The target was a bacterial KTSC domain-containing protein.

Target sequence: MRNDSPIQPYLNLNGDSGVRGYAIGPQAIAVEFADGSVYLYTADSAGAEAIARMHELAREGRGLNTYINRYVRDAYAERLR

Starting antibody Fv: VH: QVQLQESGPGLVKPSETLSLTCTVSGFSLSTLGVHWVRQAPGKGLEWLGVINSKGNAAYNTPFTSRLTISVDTSKNQFSLKLSSVTAADTAVYYCARLPSERGDHWGQGTLVTVSS VL: EIVLTQSPDFQSVTPKEKVTITCRASQSLDDFIHWYQQKPDQSPKLLIKHDTELDSGIPSRFSGSGSGTDFTLTINSLEAEDAATYYCQQDYDLPYTFGQGTKLEIK

Co-folded model of the target and the binder:
């Protein structure tokens, strides 16, 4: 299941994140990284708790890349770009 | 290497505005986030807020009505203004890079005393 | 707001002893907890990031452990230069918060 929501800018409050943007969908999030790549994470690929946390961090504009690197790693459903 | 240095007056009268500047050097990222933290004498550390070089900011809730953090990217300067100060605002004020994907960097701290 | 409660507030210890300092959080933090050392008249200095990661240049006698709400900073074979105040800090949620501090004195 693809997330077709438009990518929104990530605020990057700390200033050194590798995340550039995101799109929140039901039980899913697409994350755009600084190199232009986009990965889709879903409850099936990463678990529902991880997706909920990623939604919170994305909306706050902080800590999303760190959370991915430490708790989600390569548990994406699909590379979109 | 990122280096941070706080500057501003050491003495501020009650009810006036405390103003501090954090000058940053060694900046190599397109976006730089700077946190403000204070420490009352003999007390612990209190987070005040964060702002990045694009102007995105978040504040600790008790300070939202009195605290303004700003950035002047042309001068590599971050500023803090705290209005209506009382003796409870006497503290060492730090600007800092706090841990995320990289380590930390702290300024030396500057003591601000609120007194008549 | 997440409250961090350190224990003890103060400890006087003999050199070469093992010291433990605890930090209890009012909610689960995953590993979004960090430990700092602050010597008199100095800025805080990061020791441990993300619960267990020793920061660059920090002696290996320092270590962090714990999970969920209960976290520990350990100093194996304490040295005189470790006399300082130690703080835990969370960045799990805004606002960021610190523990109240633990002061270590060396005899």
């Amino acid at each position: 299941m693809r997330n077709d929501s438009p990518i929104q800018p990530y605020l990057n409050l700390n200033g050194d994140s590798g995340v550039r943007g995101y799109a929140i969908g039901p039980q899913a999030i697409a994350v755009e990284f600084a190199d232009g790549s986009v990965y889709l994470y879903t409850a099936d690929s990463a678990g529902a708790e991880a997706i909920a946390r990623m939604h919170e961090l994305a909306r706050e504009g902080r800590g999303l890349n760190t959370y991915i690197n430490r708790y989600v790693r390569d548990a994406y459903a699909e590379r979109l770009r | 290497q990122v280096q941070l240095q706080e500057s501003g007056p050491g003495l501020v009268k009650p009810s006036e505005t405390l103003s501090l500047t954090c000058t940053v050097s060694g900046f190599s990222l397109s976006t730089l986030g700077v946190h403000w933290v204070r420490q009352a004498p003999g007390k612990g550390l209190e987070w005040l807020g964060v702002i990045n070089s694009k102007g995105n900011a978040a504040y600790n809730t008790p300070f939202t009505s009195r605290l303004t953090i700003s950035v002047d990217t042309s001068k590599n300067q971050f500023s803090l203004k705290l209005s209506s100060v009382t003796a409870a605002d006497t503290a060492v004020y730090y600007c800092a890079r706090l841990p995320s994907e990289r380590g930390d960097h702290w300024g030396q701290g500057t003591l601000v005393t609120v007194s008549s | 707001e997440i409250v961090l409660t350190q224990s003890p507030d103060f400890q006087s210890v003999t050199p070469k002893e093992k010291v433990t300092i605890t930090c209890r959080a009012s909610q689960s933090l995953d590993d979004f907890i960090h430990w700092y050392q602050q010597k008199p008249d100095q800025s805080p200095k990061l020791l441990i990031k993300h619960d267990t990661e020793l920061d660059s240049g920090i002696p290996s006698r320092f270590s962090g452990s714990g999970s969920g709400t209960d976290f520990t900073l350990t100093i194996n074979s304490l040295e005189a230069e470790d006399a300082a105040t130690y703080y835990c800090q969370q960045d799990y949620d805004l606002p960021y918060t610190f523990g109240q501090g633990t002061k270590l004195e060396i005899k």

All structures and binding effects described here were computed, not measured.

The first trial put lysine in place of H:Gly33 in CDR-H1 (H: and L: mark the antibody's heavy and light chains, each numbered sequentially; target residues have no prefix). The variant was predicted to bind far worse than its parent, the best design so far. The glycine had formed a backbone-to-backbone hydrogen bond with Asn14, whereas the lysine variant could not be placed reliably on the target. Such a close approach probably left no room for a long side chain.

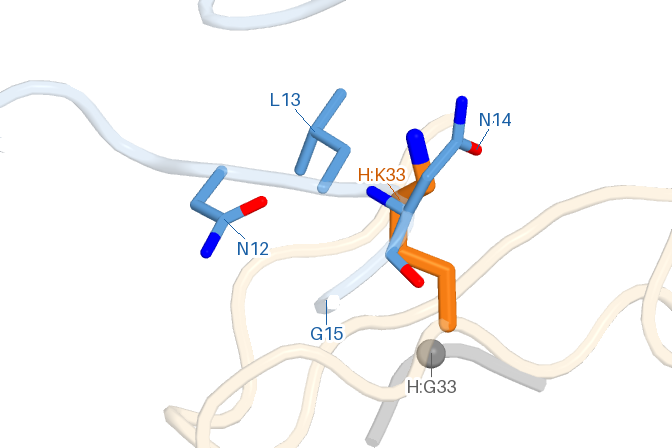
Lysine (orange) in place of H:Gly33 (gray), overlaid on the parent's pose, with target residues Asn12 to Gly15 in blue. Dashes in these pictures mark polar contacts in a single prediction; the text counts only contacts that most of the models share.

Serine in place of H:Ala57, in CDR-H2, was predicted to be beneficial, and this variant became the parent. Both residues only grazed Leu13, so the contacts did not explain the gain.

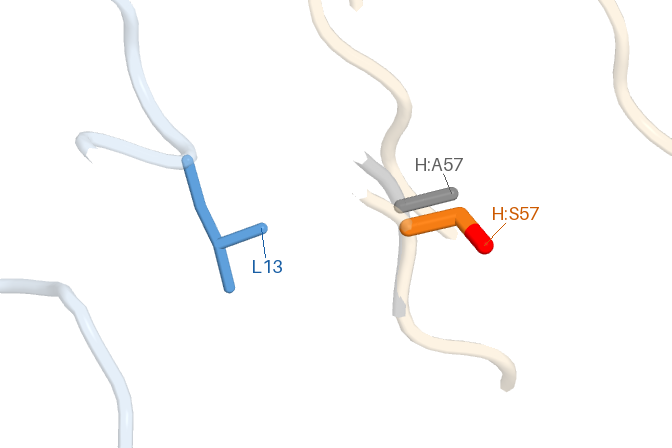
Serine in place of H:Ala57, with target Leu13.

With glutamine in place of H:His35 in CDR-H1, predicted binding was far worse. The histidine had hydrogen-bonded to Asn14, and no dependable model of the complex emerged without it. Glutamine can also form hydrogen bonds, but perhaps lacked the fixed geometry of the ring.

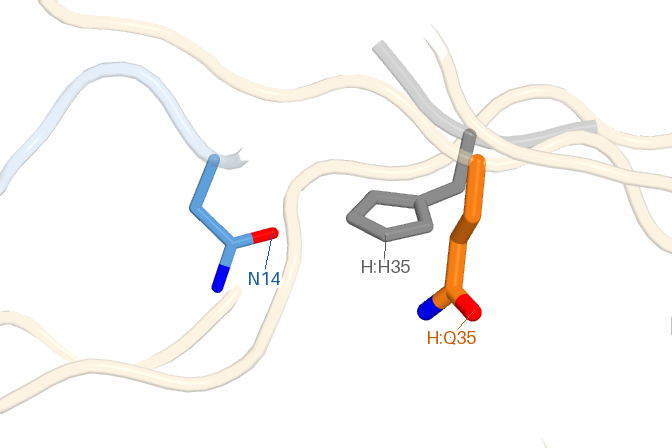
Glutamine in place of H:His35, overlaid on the parent's pose, with target Asn14.

Tryptophan in place of H:Asn56, in CDR-H2, was predicted to be strongly deleterious. The asparagine had rested against Leu11 and hydrogen-bonded to its backbone. The variant's binding mode was uncertain, possibly because the bulky indole could not fit where the small amide had.

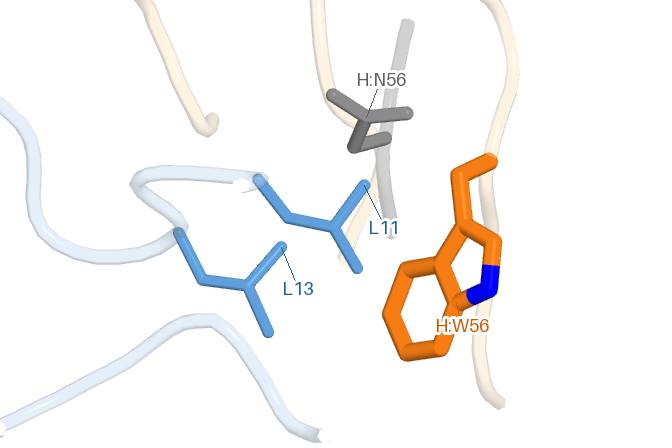
Tryptophan in place of H:Asn56, with target Leu11 and Leu13.

The next trial, leucine in place of H:His35, gave a variant predicted to bind far worse. It had no well-defined position on the target, and a leucine side chain could not have supplied the hydrogen bond to Asn14. Together with the glutamine result, this suggested that the site needed both the shape and the polarity of histidine.

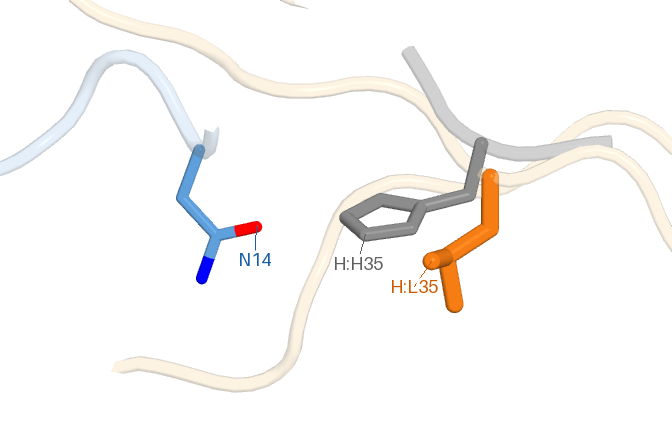
Leucine in place of H:His35, overlaid on the parent's pose, with target Asn14.

Serine in place of H:Gly33 was predicted to be deleterious. It lay against Asn14 and hydrogen-bonded to the backbone of Leu13 and Gly15, but glycine's backbone bond to Asn14 was gone. H:His35 and H:Arg97 also lost their hydrogen bonds to Asn14, and H:Thr31 came away from Gly15. Even a small side chain appeared to unseat this target loop.

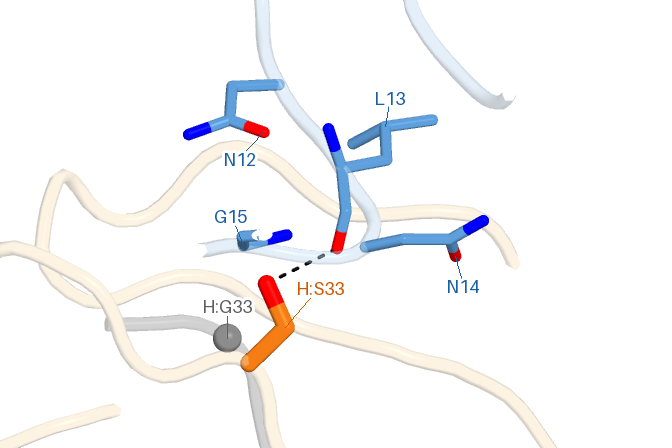
Serine in place of H:Gly33, with target Asn12 to Gly15.

In CDR-L3, serine in place of L:Asp93 was predicted to be beneficial and was carried forward alongside H:Ser57. The aspartate had formed salt bridges with Arg53 and Arg62, while serine only brushed Glu60 and Arg62. However, L:Leu94 now met Glu60 and hydrogen-bonded to it through its own backbone. Further away, H:Ser100 gained a hydrogen bond to Asp16 and L:Asp31 lost its packing against Arg70. Removing a negative charge near Glu60 may have been worth more than the salt bridges.

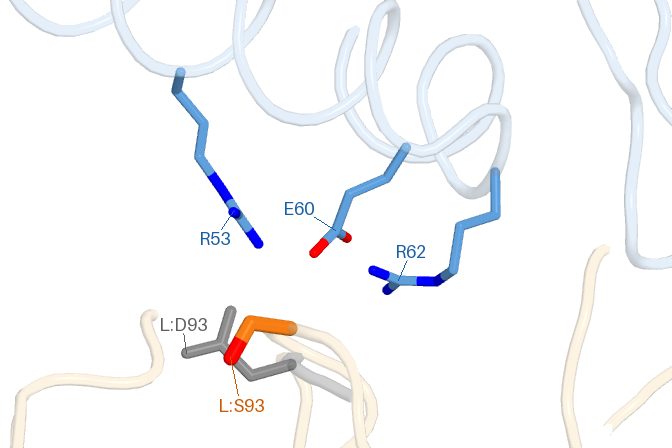
Serine in place of L:Asp93, with target Arg53, Glu60 and Arg62.

A variant with histidine in place of the neighbouring L:Leu94 was predicted to bind far worse than the new parent. Leucine had packed against Glu60 and Arg62, besides making its backbone bond, and histidine yielded no trustworthy arrangement of the complex. A rigid polar ring may have been a poor match for the aliphatic stretches of those side chains.

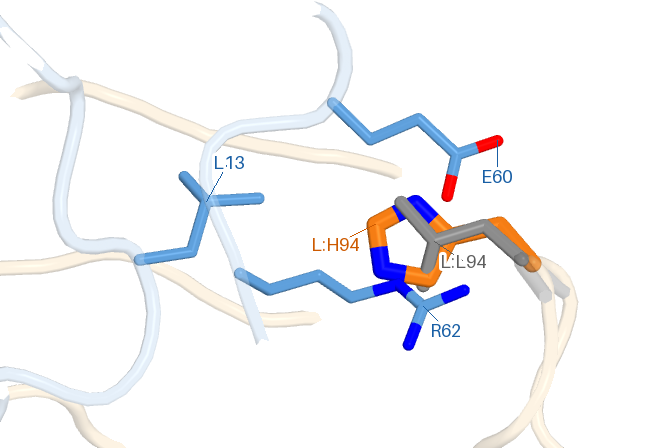
Histidine in place of L:Leu94, with target Leu13, Glu60 and Arg62.

Threonine in place of H:Glu101, in CDR-H3, was predicted to be deleterious. Although close to the like-charged Asp16, the glutamate had leaned on Asn65 and hydrogen-bonded to it. Threonine made only marginal contact with Thr66 and was probably too short to reach Asn65.

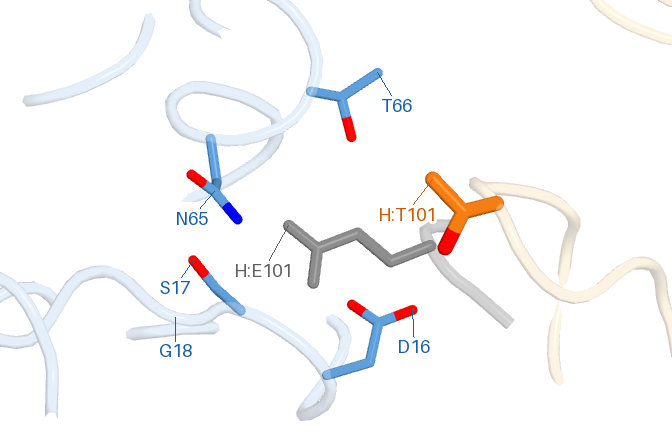
Threonine in place of H:Glu101, with target Asp16, Asn65 and Thr66.

In the same loop, lysine in place of H:Arg102 was predicted to be neutral, and the parent was kept. Arginine had packed against Asp16 and formed a salt bridge with it, whereas lysine made no persistent contact. That pairing therefore seemed to contribute little.

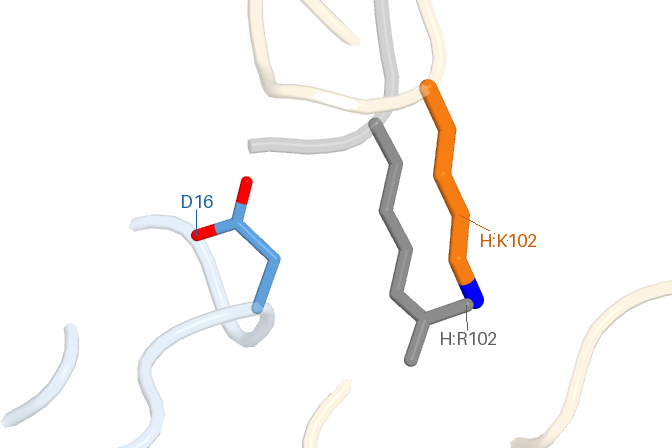
Lysine in place of H:Arg102, with target Asp16.

With arginine in place of L:Ser93, the design was predicted to bind better and became the parent. Where serine had hardly reached Glu60 and Arg62, arginine formed a salt bridge with Glu56. This apparently outweighed the cost of lying near the positive Arg53.

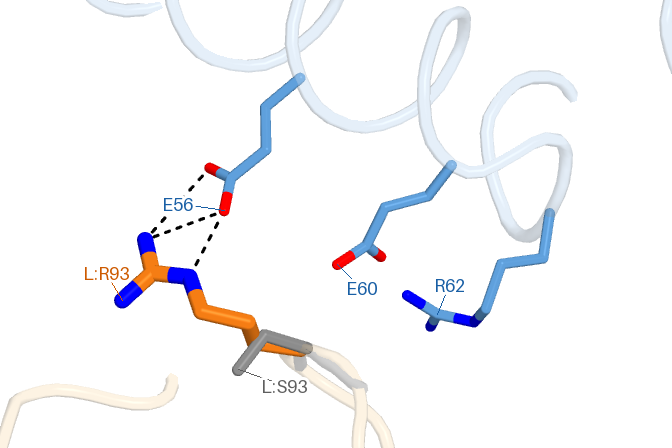
Arginine in place of L:Ser93, with target Glu56, Glu60 and Arg62.

Asparagine in place of L:Tyr92, also in CDR-L3, was predicted to be deleterious. The tyrosine had lain against Arg53 and bonded to it through its own backbone. Asparagine hydrogen-bonded to Arg53 and, by its backbone, to Arg62, but lost the packing. L:Asp31 also lost a hydrogen bond to Tyr71, and L:Phe32 its packing there. New CDR-H3 contacts with Asn14 and Asp16 evidently did not compensate.

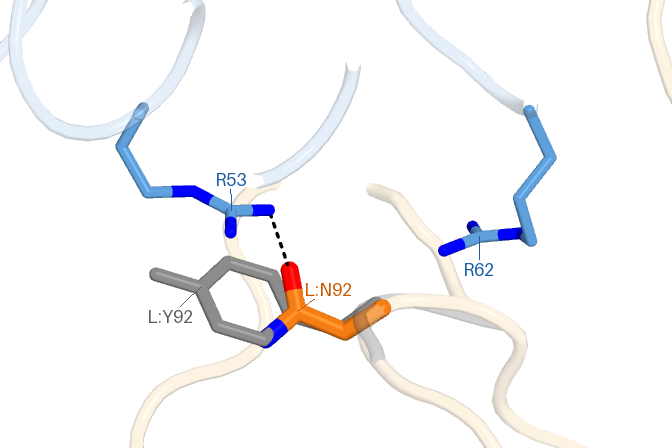
Asparagine in place of L:Tyr92, with target Arg53 and Arg62.

Predicted binding was far worse with threonine in place of H:Gly33. Threonine pressed against Leu13 and Asn14 and hydrogen-bonded to the target backbone from Leu13 to Gly15. As with serine, though, H:His35 and H:Arg97 lost their bonds to Asn14. Arg62 also traded a hydrogen bond with L:Tyr96 for one with the L:Tyr92 backbone. The likeliest reading was again that a side chain here crowded Asn14 away from its partners.

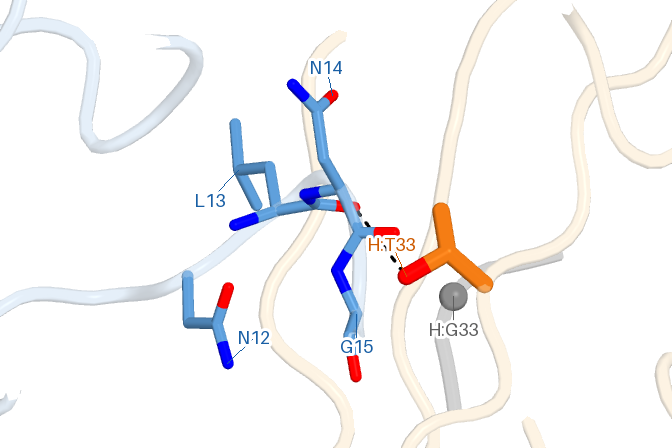
Threonine in place of H:Gly33, with target Asn12 to Gly15.

In CDR-L2, aspartate in place of L:His50 was predicted to be deleterious. It kept histidine's packing against Arg70 and added a salt bridge, so the contacts did not account for the result. Arg70 was already paired with L:Asp31 and L:Glu53, and another acid may have concentrated too much negative charge.

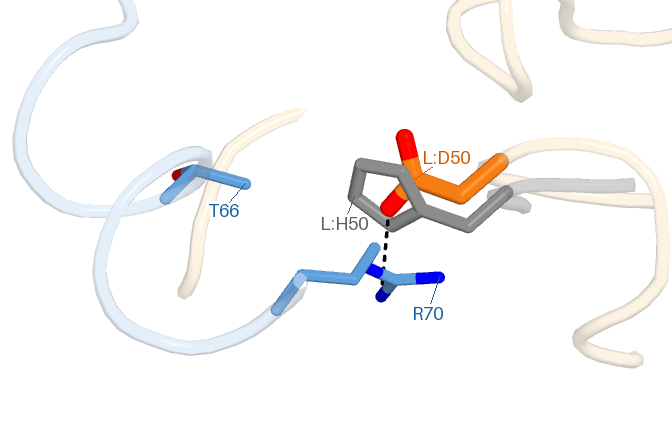
Aspartate in place of L:His50, with target Thr66 and Arg70.

The variant with tryptophan in place of L:Tyr92 was predicted to bind far worse. It retained both the packing and the backbone bond with Arg53 and added a backbone bond to Arg62. Nothing in these contacts explained so large a drop.

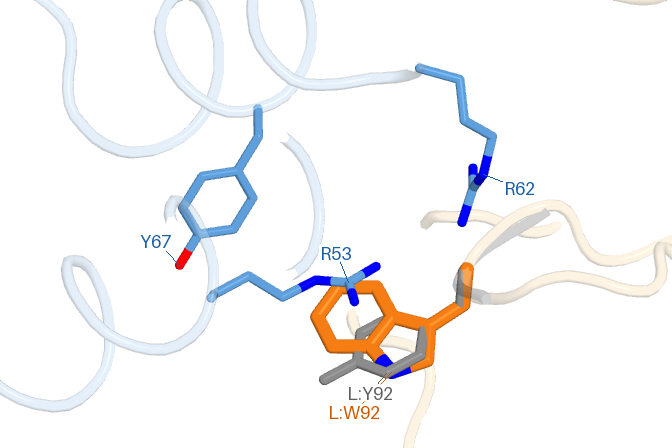
Tryptophan in place of L:Tyr92, with target Arg53, Arg62 and Tyr67.

Glutamate in place of L:Tyr92 was predicted to be strongly deleterious. The mutation preserved the contacts with Arg53, adding a salt bridge to it and a backbone bond to Arg62. Elsewhere, L:Leu94 lost its hold on Glu60 and L:Phe32 left Tyr71, while L:Phe32 and L:His50 settled against Thr66. The new charge pair seemed to come at the price of a shifted light chain.

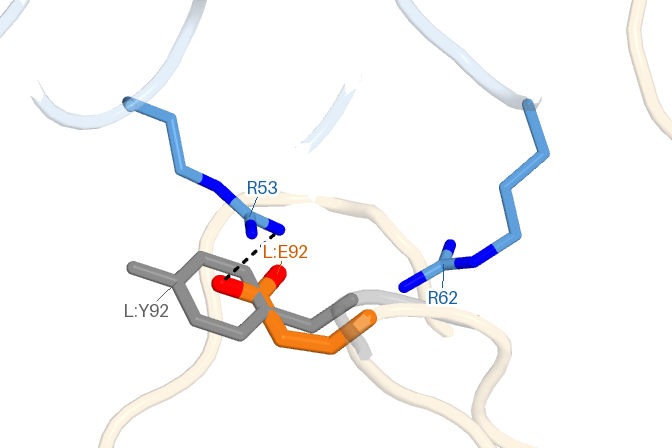
Glutamate in place of L:Tyr92, with target Arg53 and Arg62.

Putting glutamate in place of L:Tyr96, in CDR-L3, gave a design predicted to bind worse. The tyrosine had hydrogen-bonded to both Asn14 and Arg62 and packed against the latter. Glutamate scarcely contacted Arg62 despite its opposite charge, although L:Phe32 gained contact with Thr66. The reach and flat surface of tyrosine probably mattered more than charge.

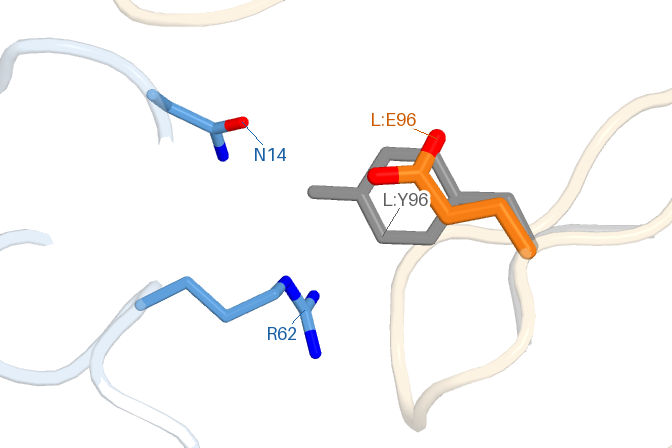
Glutamate in place of L:Tyr96, with target Asn14 and Arg62.

Asparagine in place of L:Arg93 was predicted to be strongly deleterious. The salt bridge to Glu56 gave way to a hydrogen bond with Arg53. L:Leu94 lost its contacts with Glu60, and Arg62 bonded to the L:Tyr92 backbone instead of L:Tyr96. The short, neutral amide apparently could not hold CDR-L3 in the same position.

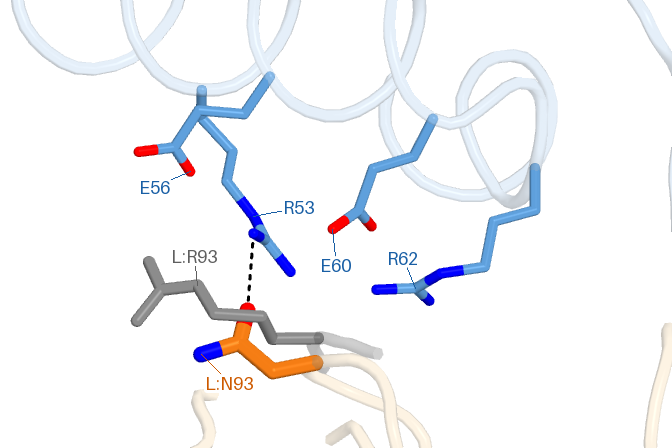
Asparagine in place of L:Arg93, with target Arg53, Glu56, Glu60 and Arg62.

The best design overall carried serine in place of H:Ala57 and arginine in place of L:Asp93. It was predicted to bind far better than the starting Fv, and its interface was modelled with moderate confidence.

Final sequence: VH: QVQLQESGPGLVKPSETLSLTCTVSGFSLSTLGVHWVRQAPGKGLEWLGVINSKGNSAYNTPFTSRLTISVDTSKNQFSLKLSSVTAADTAVYYCARLPSERGDHWGQGTLVTVSS VL: EIVLTQSPDFQSVTPKEKVTITCRASQSLDDFIHWYQQKPDQSPKLLIKHDTELDSGIPSRFSGSGSGTDFTLTINSLEAEDAATYYCQQDYRLPYTFGQGTKLEIK

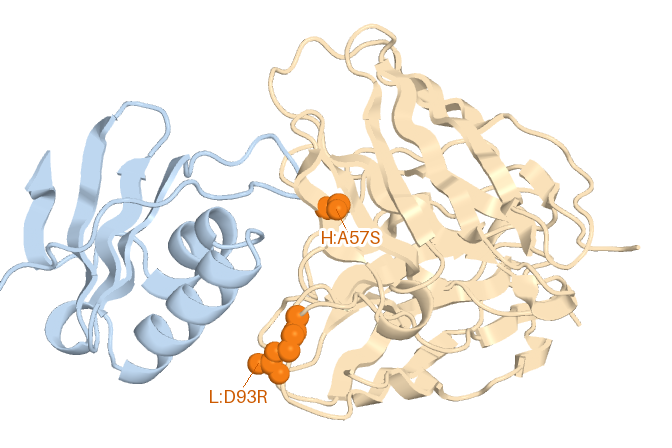
The final complex, with the target in pale blue, the antibody in pale orange, and the H:Ser57 and L:Arg93 side chains as orange spheres.

On the heavy chain, the predictions favored a close fit around the target loop from Leu11 to Asp16. This meant no side chain at H:Gly33, a hydrogen-bonding ring at H:His35 for Asn14, and a small amide at H:Asn56 for Leu11. H:Asn52 and H:Arg97 also held this loop but were not varied. H:Ser57 was preferred to alanine and H:Glu101 to threonine, while H:Arg102 tolerated lysine.

On the light chain, they favored a long positive side chain at L:Arg93 for Glu56, an aliphatic one at L:Leu94 against Glu60 and Arg62, and the rings of L:Tyr92 and L:Tyr96 against Arg53 and Arg62, respectively. L:Asp31, L:Phe32, L:His50 and L:Glu53 covered the helix bearing Arg70 and Tyr71. The predictions argued against added bulk at H:Gly33, H:Asn56 or L:Tyr92, and against introducing acids simply because a target arginine was nearby. New hydrogen bonds or salt bridges often failed to improve predicted binding, particularly when existing contacts with Asn14, Glu60 or Tyr71 were lost.